# Swapping side chains on a minibinder for a bacterial nucleotidyltransferase

The target was a bacterial protein of the nucleotidyltransferase family, and the starting design was a helical minibinder of 71 residues.

Target sequence: MEKVLEHAASHFEQVNYCLVGTAAAMLHGVPLSAGDVDFLMKERTHVDAFAVALSSFPALTPPTLLEGAKQYYAAYNVNAIKVEASTVEVTTDSVYIETFGDGPWKYQTLIAVGPYRVPTVALELRLATELLRNRPDRYEPMITWMKQNGCDADLLGHAMKARRLSPEIQHSILAQVSGGAV

Starting binder: MSREEIRELARRLEGRSYDEQYAALRRLVEEGHAGDLLAYFEEEQLPEFVSLLYDIFKDYIIDNGKNIPLR

Here is the predicted structure of the unmutated complex.
Amino acid sequence: MEKVLEHAASHFEQVNYCLVGTAAAMLHGVPLSAGDVDFLMKERTHVDAFAVALSSFPALTPPTLLEGAKQYYAAYNVNAIKVEASTVEVTTDSVYIETFGDGPWKYQTLIAVGPYRVPTVALELRLATELLRNRPDRYEPMITWMKQNGCDADLLGHAMKARRLSPEIQHSILAQVSGGAV
Amino acid sequence: MSREEIRELARRLEGRSYDEQYAALRRLVEEGHAGDLLAYFEEEQLPEFVSLLYDIFKDYIIDNGKNIPLR
Repeated sequence: MEKVLEHAASHFEQVNYCLVGTAAAMLHGVPLSAGDVDFLMKERTHVDAFAVALSSFPALTPPTLLEGAKQYYAAYNVNAIKVEASTVEVTTDSVYIETFGDGPWKYQTLIAVGPYRVPTVALELRLATELLRNRPDRYEPMITWMKQNGCDADLLGHAMKARRLSPEIQHSILAQVSGGAV
Repeated sequence: MSREEIRELARRLEGRSYDEQYAALRRLVEEGHAGDLLAYFEEEQLPEFVSLLYDIFKDYIIDNGKNIPLR
């Protein structure tokens, strides 16, 4: 995992990208195992740059316009890890969804990986995704991590509302990450 | 599909897991309702369902090697 992230960072000095998914949670410090690496790219040329950087690895999907999905997408097998890059070309006003709209670009953190700094989506947006997916093996470690390390409670609330999670879930999660006091 | 059918569908799916929502919407995309679903969810400003539809569209195109049948 770290070698893949270092390789990406070493080749992408002029690329707007953002790490999302389980690997993003891992990079924040959540004790999770990531089997895949998922990058969002700002522009199609950044997906092309990703493909050149990984050209020595088997292509699962070479750079391809998925027209109906409004994504320019590529995927490579990097030592049994699926590494994907995609644009998101749908327009939306939402800034609170992990992998759609401007959320990943507005709410990101630079995290050190060796000598590099990897743009990584806010953990609050990632948590809302796993709550929506109902994956307790994923969202419980994130909640525990946030109890110990803090979070942006306002951002988390917006992310859960944008996913249309029930009010009961929203209140429960906010209470848990605040340590139950407030 | 009518707007009322899609509204009732969205109501039933609210608060359900991604996998349940995905399965229901994927079936309707396979049945040729993709255009009606997308138009409704965009007009009603339901970004989580729009995002889910685009996940489904990606998988559909990869699985079938052809574009979405929008009508």

The site on the target included a stretch from L60 to Y73, where the strand residues T64 to L66 led into a small helical turn, E67 to A69. Nearby lay a mixed hydrophobic and basic surface that included F100, L132, R133 and R163.

The binder met this site mainly with its fourth helix. Its Y54 lay against target A69 and V90, F57 against G68 and A69, I61 against L66 and G68, and I62 against L66 and Y73. Binder K58 rested on target Y73 and formed a salt bridge with E84. Outside that helix, binder Y18 touched target R133, and N67 hydrogen-bonded to the backbone of target G68.

Every structure and change in binding described here was computed, and none was measured. Each variant was compared with the best design so far, called the template. Swaps always refer to binder residues.

## Y18K and I68L

The first variant combined Y18K with I68L and was expected to be a much weaker binder. Y18, in the second helix, had leaned on target R133, while I68, in the terminal loop, had no lasting contact. The variant could not be placed reliably on the target. Lysine would bring a positive charge near the arginine, a plausible penalty, but neither swap was tested alone.

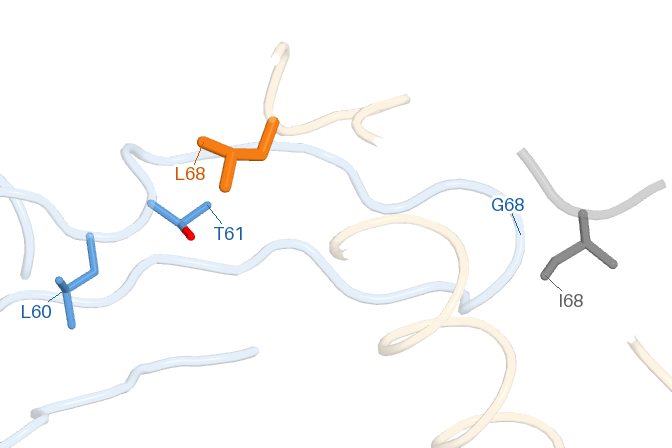
I68L near target L60, T61 and G68, with the variant laid onto the earlier design's pose, the old side chain gray, the new one orange and target residues blue. Here and below, any dashes link polar atoms that lie close in one sampled model; the description keeps to bonds found in a majority of the models.

## P47K

P47K was computed to be strongly unfavorable. This proline in the fourth helix had no consistent target contact, yet the lysine variant had no dependable binding pose. Contacts do not explain the result, though proline's restricted backbone may have helped shape the binder.

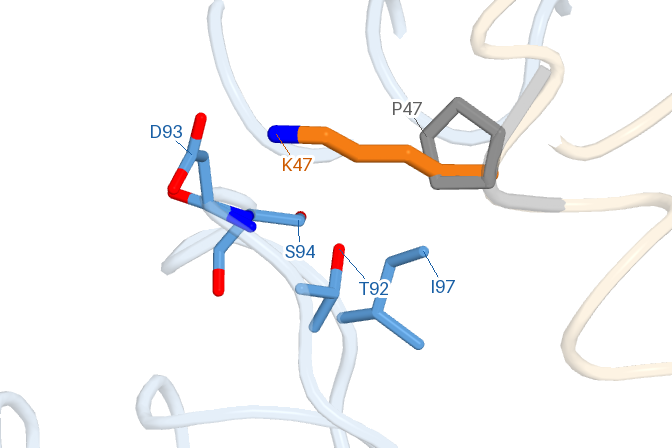
P47K near target T92, D93, S94 and I97, with the variant laid onto the earlier design's pose.

## N67F and L70F

With N67F and L70F together, the design was expected to bind far more weakly. Both positions lay in the terminal loop, where N67 had bonded to the backbone of target G68 and L70 had no regular partner. No convincing complex emerged. A phenylalanine side chain cannot make that hydrogen bond, although the added bulk at position 70 could also have mattered.

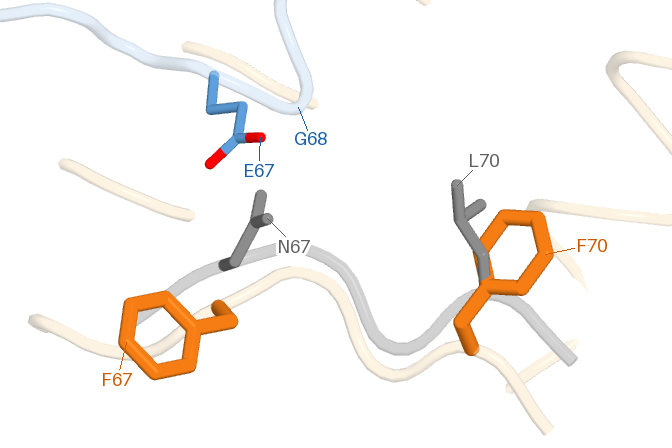
N67F and L70F beside target E67 and G68, with the variant laid onto the earlier design's pose.

## F57N and K58W

Pairing F57N with K58W was also computed to be highly unfavorable. Binder F57 had covered target G68 and A69, and K58 had engaged Y73 and E84. The variant's placement was uncertain. Asparagine offers little nonpolar surface and tryptophan has no charge for a salt bridge, so either swap could have been responsible.

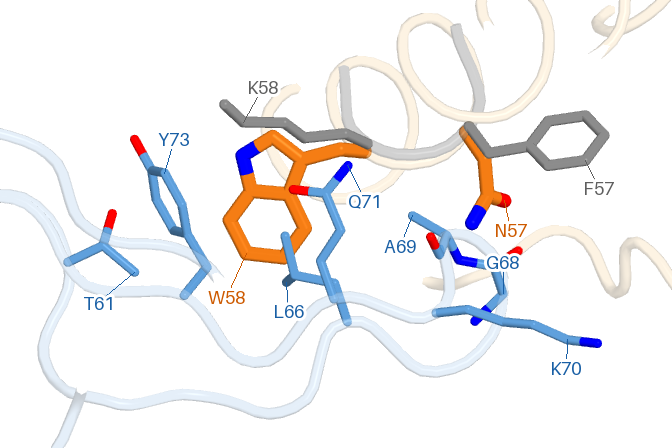
F57N and K58W among target T61, L66, G68, A69, K70, Q71 and Y73, with the variant laid onto the earlier design's pose.

## K58Y

K58Y alone was expected to make a weaker binder, and it too left the pose unresolved. Lysine could both lay its carbon chain against target Y73 and offer a positive tip to E84. Tyrosine might manage the packing but cannot supply the charge, which suggests that this position benefited from a flexible, basic side chain.

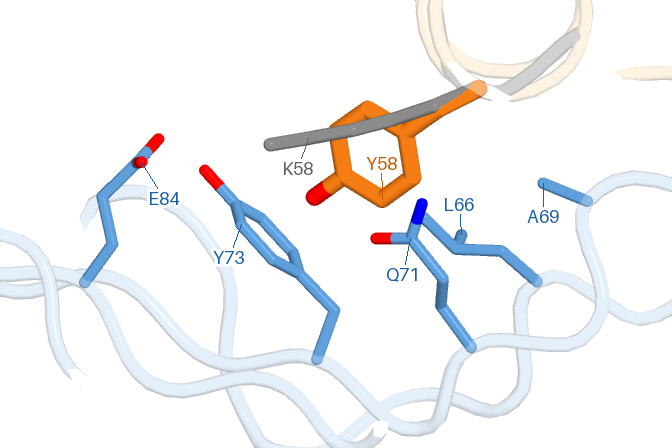
K58Y near target L66, A69, Q71, Y73 and E84, with the variant laid onto the earlier design's pose.

## I62L

The I62L swap was computed to be favorable. At this position in the fourth helix, leucine kept isoleucine's contacts with target L66 and Y73 and also reached T61. The two side chains are the same size, but leucine branches farther from the backbone, which may have fitted this largely nonpolar patch better. This variant became the template.

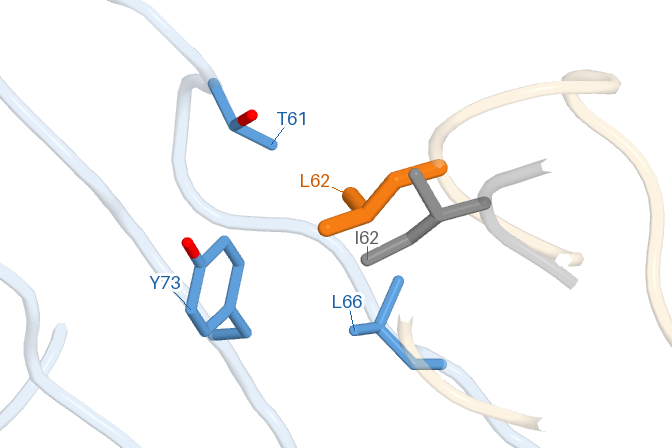
I62L against target T61, L66 and Y73.

## L62R

Changing the same position again, L62R gave what was expected to be a much weaker binder. Leucine's packing on target T61, L66 and Y73 gave way to a complex that could not be modelled with confidence. A long, charged side chain probably suited that patch poorly, especially with target K82 nearby. The template kept L62.

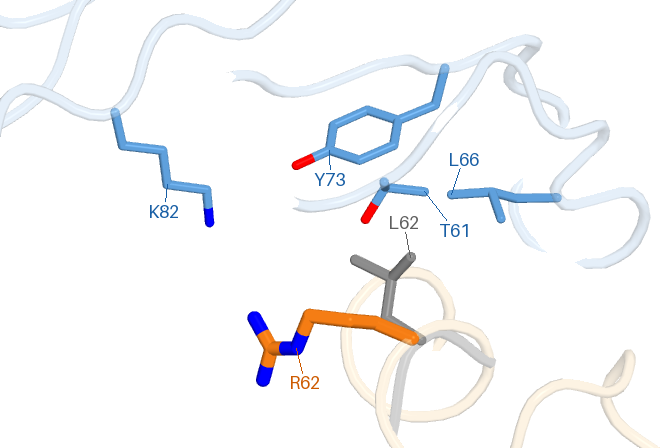
L62R near target T61, L66, Y73 and K82, with the variant laid onto the earlier design's pose.

## I61L and L62Q

The combination of I61L and L62Q was computed to be unfavorable. The binder shifted on the target. L61 touched target T61, T64 and L66, where isoleucine had touched L66 and G68. Q62 traded leucine's packing for hydrogen bonds to target Y73 and K82. Binder K58 picked up contact with target L66, but N67 lost its bond to the G68 backbone.

The new hydrogen bonds apparently did not pay for what was lost, though the cost cannot be assigned to either swap.

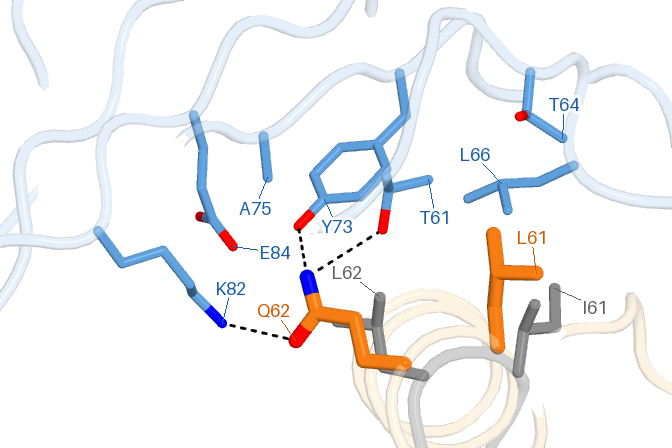
I61L and L62Q with target T61, T64, L66, Y73, A75, K82 and E84, the old binder laid onto the new pose.

## L62I and N67Q

A variant carrying L62I and N67Q was expected to be a stronger binder. In the template, binder N67 had touched and hydrogen-bonded to target E67 as well as bonding to the G68 backbone. Glutamine, one carbon longer, instead bonded to the backbone of target L65 and E67 and lay against L66. The restored I62 touched target L60 in place of T61, L66 and Y73.

Other contacts moved too. Binder L38 and Y54 gained packing on target G68, and K58 gained a hydrogen bond to Q71 while losing its salt bridge with E84. Binder F57 let go of target A69, and I61 of G68.

This variant became the template. Because L62I undid the earlier swap, it differed from the starting design only by N67Q, so glutamine accounted for the predicted gain over the start. Its extra reach probably helped it meet the backbone at the end of the target strand.

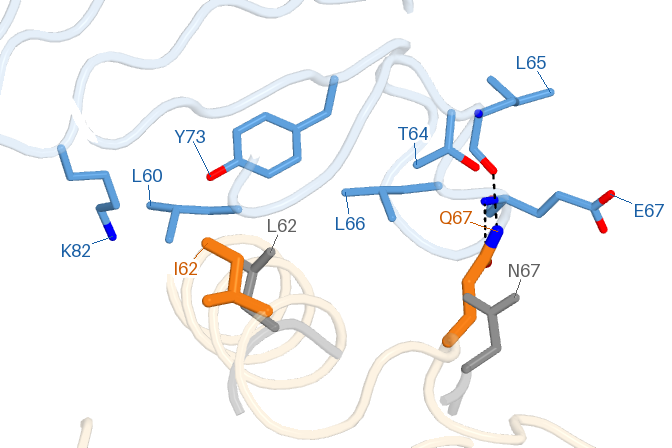
L62I and N67Q with target L60, T64, L65, L66, E67, Y73 and K82, the old binder laid onto the new pose.

## Y54K

For Y54K, the computed effect was sharply unfavorable. The tyrosine, in the fourth helix, had spanned target G68, A69 and F100, and with lysine there was no trustworthy pose. Glycine and alanine leave a shallow surface that a broad ring can cover, and a thin, charged chain was probably a poor substitute.

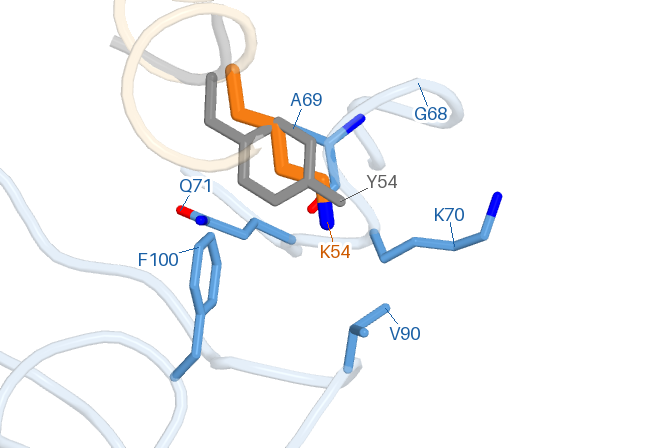
Y54K near target G68, A69, K70, Q71, V90 and F100, with the variant laid onto the earlier design's pose.

## Q67L

Q67L was expected to weaken binding greatly, and the variant found no well-defined position on the target. Leucine might still have packed on target L66, but it lacks the amide that had bonded to the L65 and E67 backbone. This single swap pointed to hydrogen bonding as the main job of position 67.

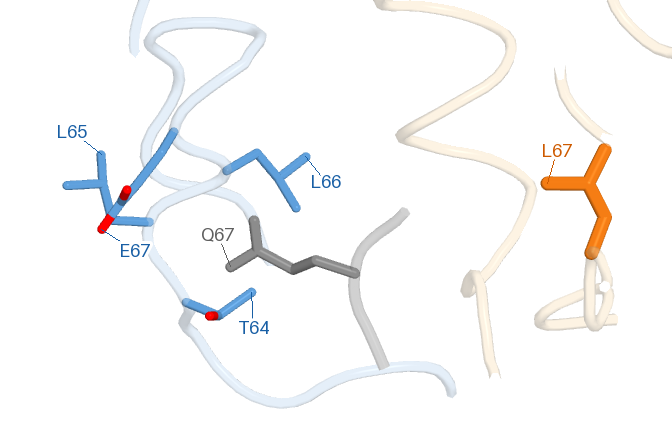
Q67L beside target T64, L65, L66 and E67, with the variant laid onto the earlier design's pose.

## E48Q

E48Q was computed to be roughly neutral. Glutamine kept the contact that this fourth-helix glutamate had with target L132 and added a hydrogen bond to its backbone. Binder P47, Y54 and F57 gained contacts with target R164, K70 and A69, respectively. However, the backbone of binder G15 lost a hydrogen bond to target N134, and L38 and Y54 slipped off G68. Gains and losses may have cancelled, and the charge at position 48 seemed dispensable. The template kept E48.

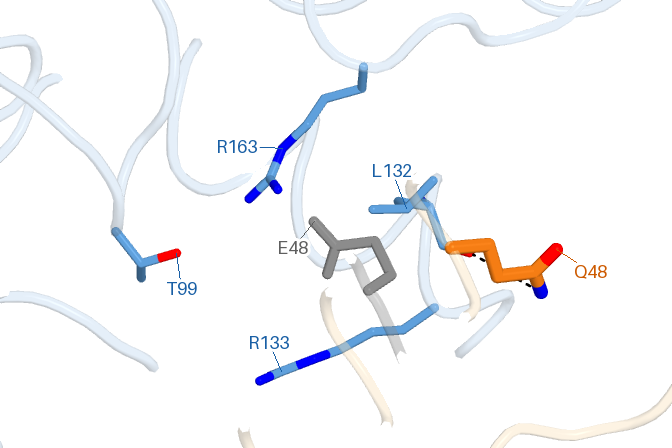
E48Q near target T99, L132, R133 and R163.

## I61E and Q67F

Together, I61E and Q67F produced a design expected to be a far weaker binder. Both original residues had rested on target L66, with Q67 also bonding to the neighboring backbone. The variant had no reliable pose. Glutamate would put a charge against a leucine, and phenylalanine would remove the hydrogen bonds, so both were plausible causes.

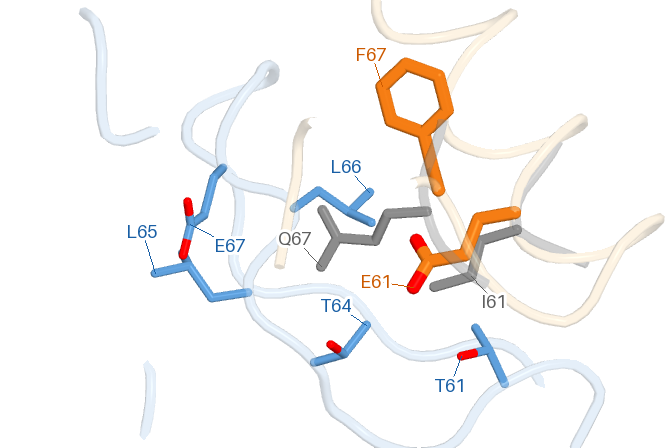
I61E and Q67F near target T61, T64, L65, L66 and E67, with the variant laid onto the earlier design's pose.

## K58D and I61L

K58D with I61L was computed to be very unfavorable. Binder K58 had bonded to target Q71 and lain on Y73, while I61 had touched L66. No clear binding arrangement remained. Short, negative aspartate near target E84 seemed the likelier problem, since an earlier variant containing I61L had still docked, but the swaps were not separated.

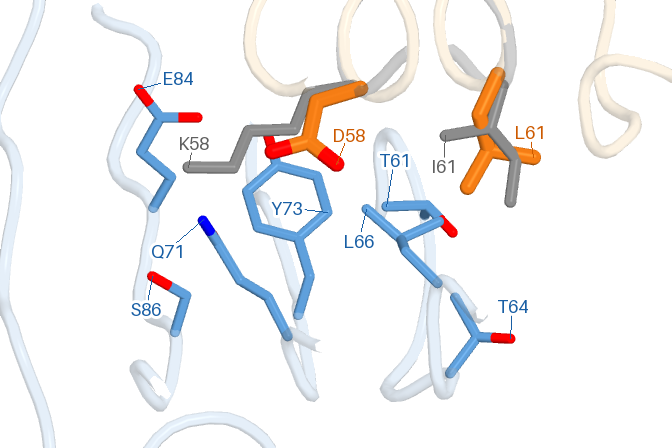
K58D and I61L near target T61, T64, L66, Q71, Y73, E84 and S86, with the variant laid onto the earlier design's pose.

## S51E

S51E was expected to give a stronger binder. The small serine in the fourth helix had only grazed target F100 and R133. Glutamate packed against F100, hydrogen-bonded to T99 and formed salt bridges with R133 and R163. Its length and negative charge appeared to match a basic patch that serine had left largely unused. The swap was carried forward.

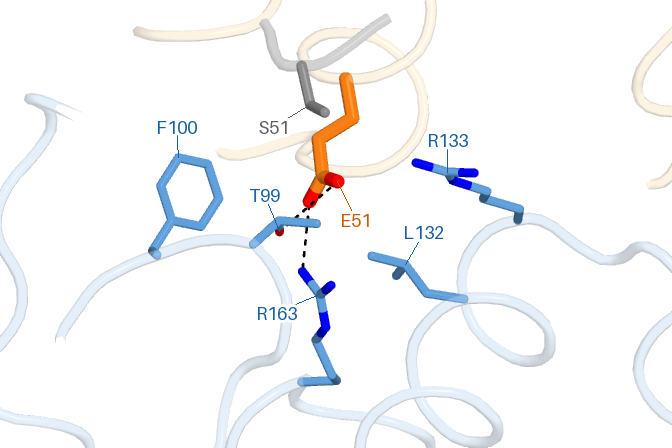
S51E with target T99, F100, L132, R133 and R163.

## What this target wants from a binder

The best design differed from the start by just S51E and N67Q. It was expected to be a much stronger binder, and its interface was predicted with confidence.

Final binder: MSREEIRELARRLEGRSYDEQYAALRRLVEEGHAGDLLAYFEEEQLPEFVELLYDIFKDYIIDNGKQIPLR

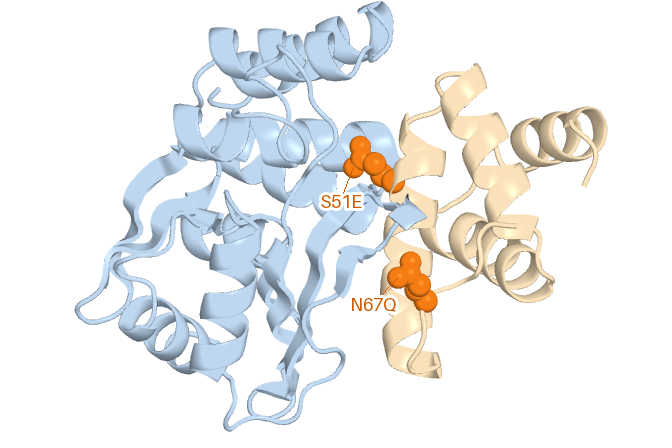
The whole final complex, with the target pale blue, the binder pale orange and the side chains that differ from the start as orange spheres.

The predictions favored a nonpolar face on the fourth helix, supported by well-placed polar groups. Binder position 51 did best with a glutamate reaching target R133 and R163, and position 67 with a glutamine bonding to the backbone of target L65 and E67. Position 54 favored its aromatic ring over target G68, A69 and F100, and position 58 its lysine against Q71 and Y73.

Binder F57 and I61 supplied packing on target G68, T64 and L66, though neither was changed alone. Position 62 accepted either isoleucine or leucine, and position 48 either glutamate or glutamine. The final model also had salt bridges from binder E42 to target K70 and from binder D59 to target K82, which no swap tested.

The predictions argued against positive charges at binder positions 54 and 62, nonpolar side chains at 67, and giving up the lysine at 58. They also favored keeping P47, which resisted a change to lysine even though it had no steady contact with the target at the time.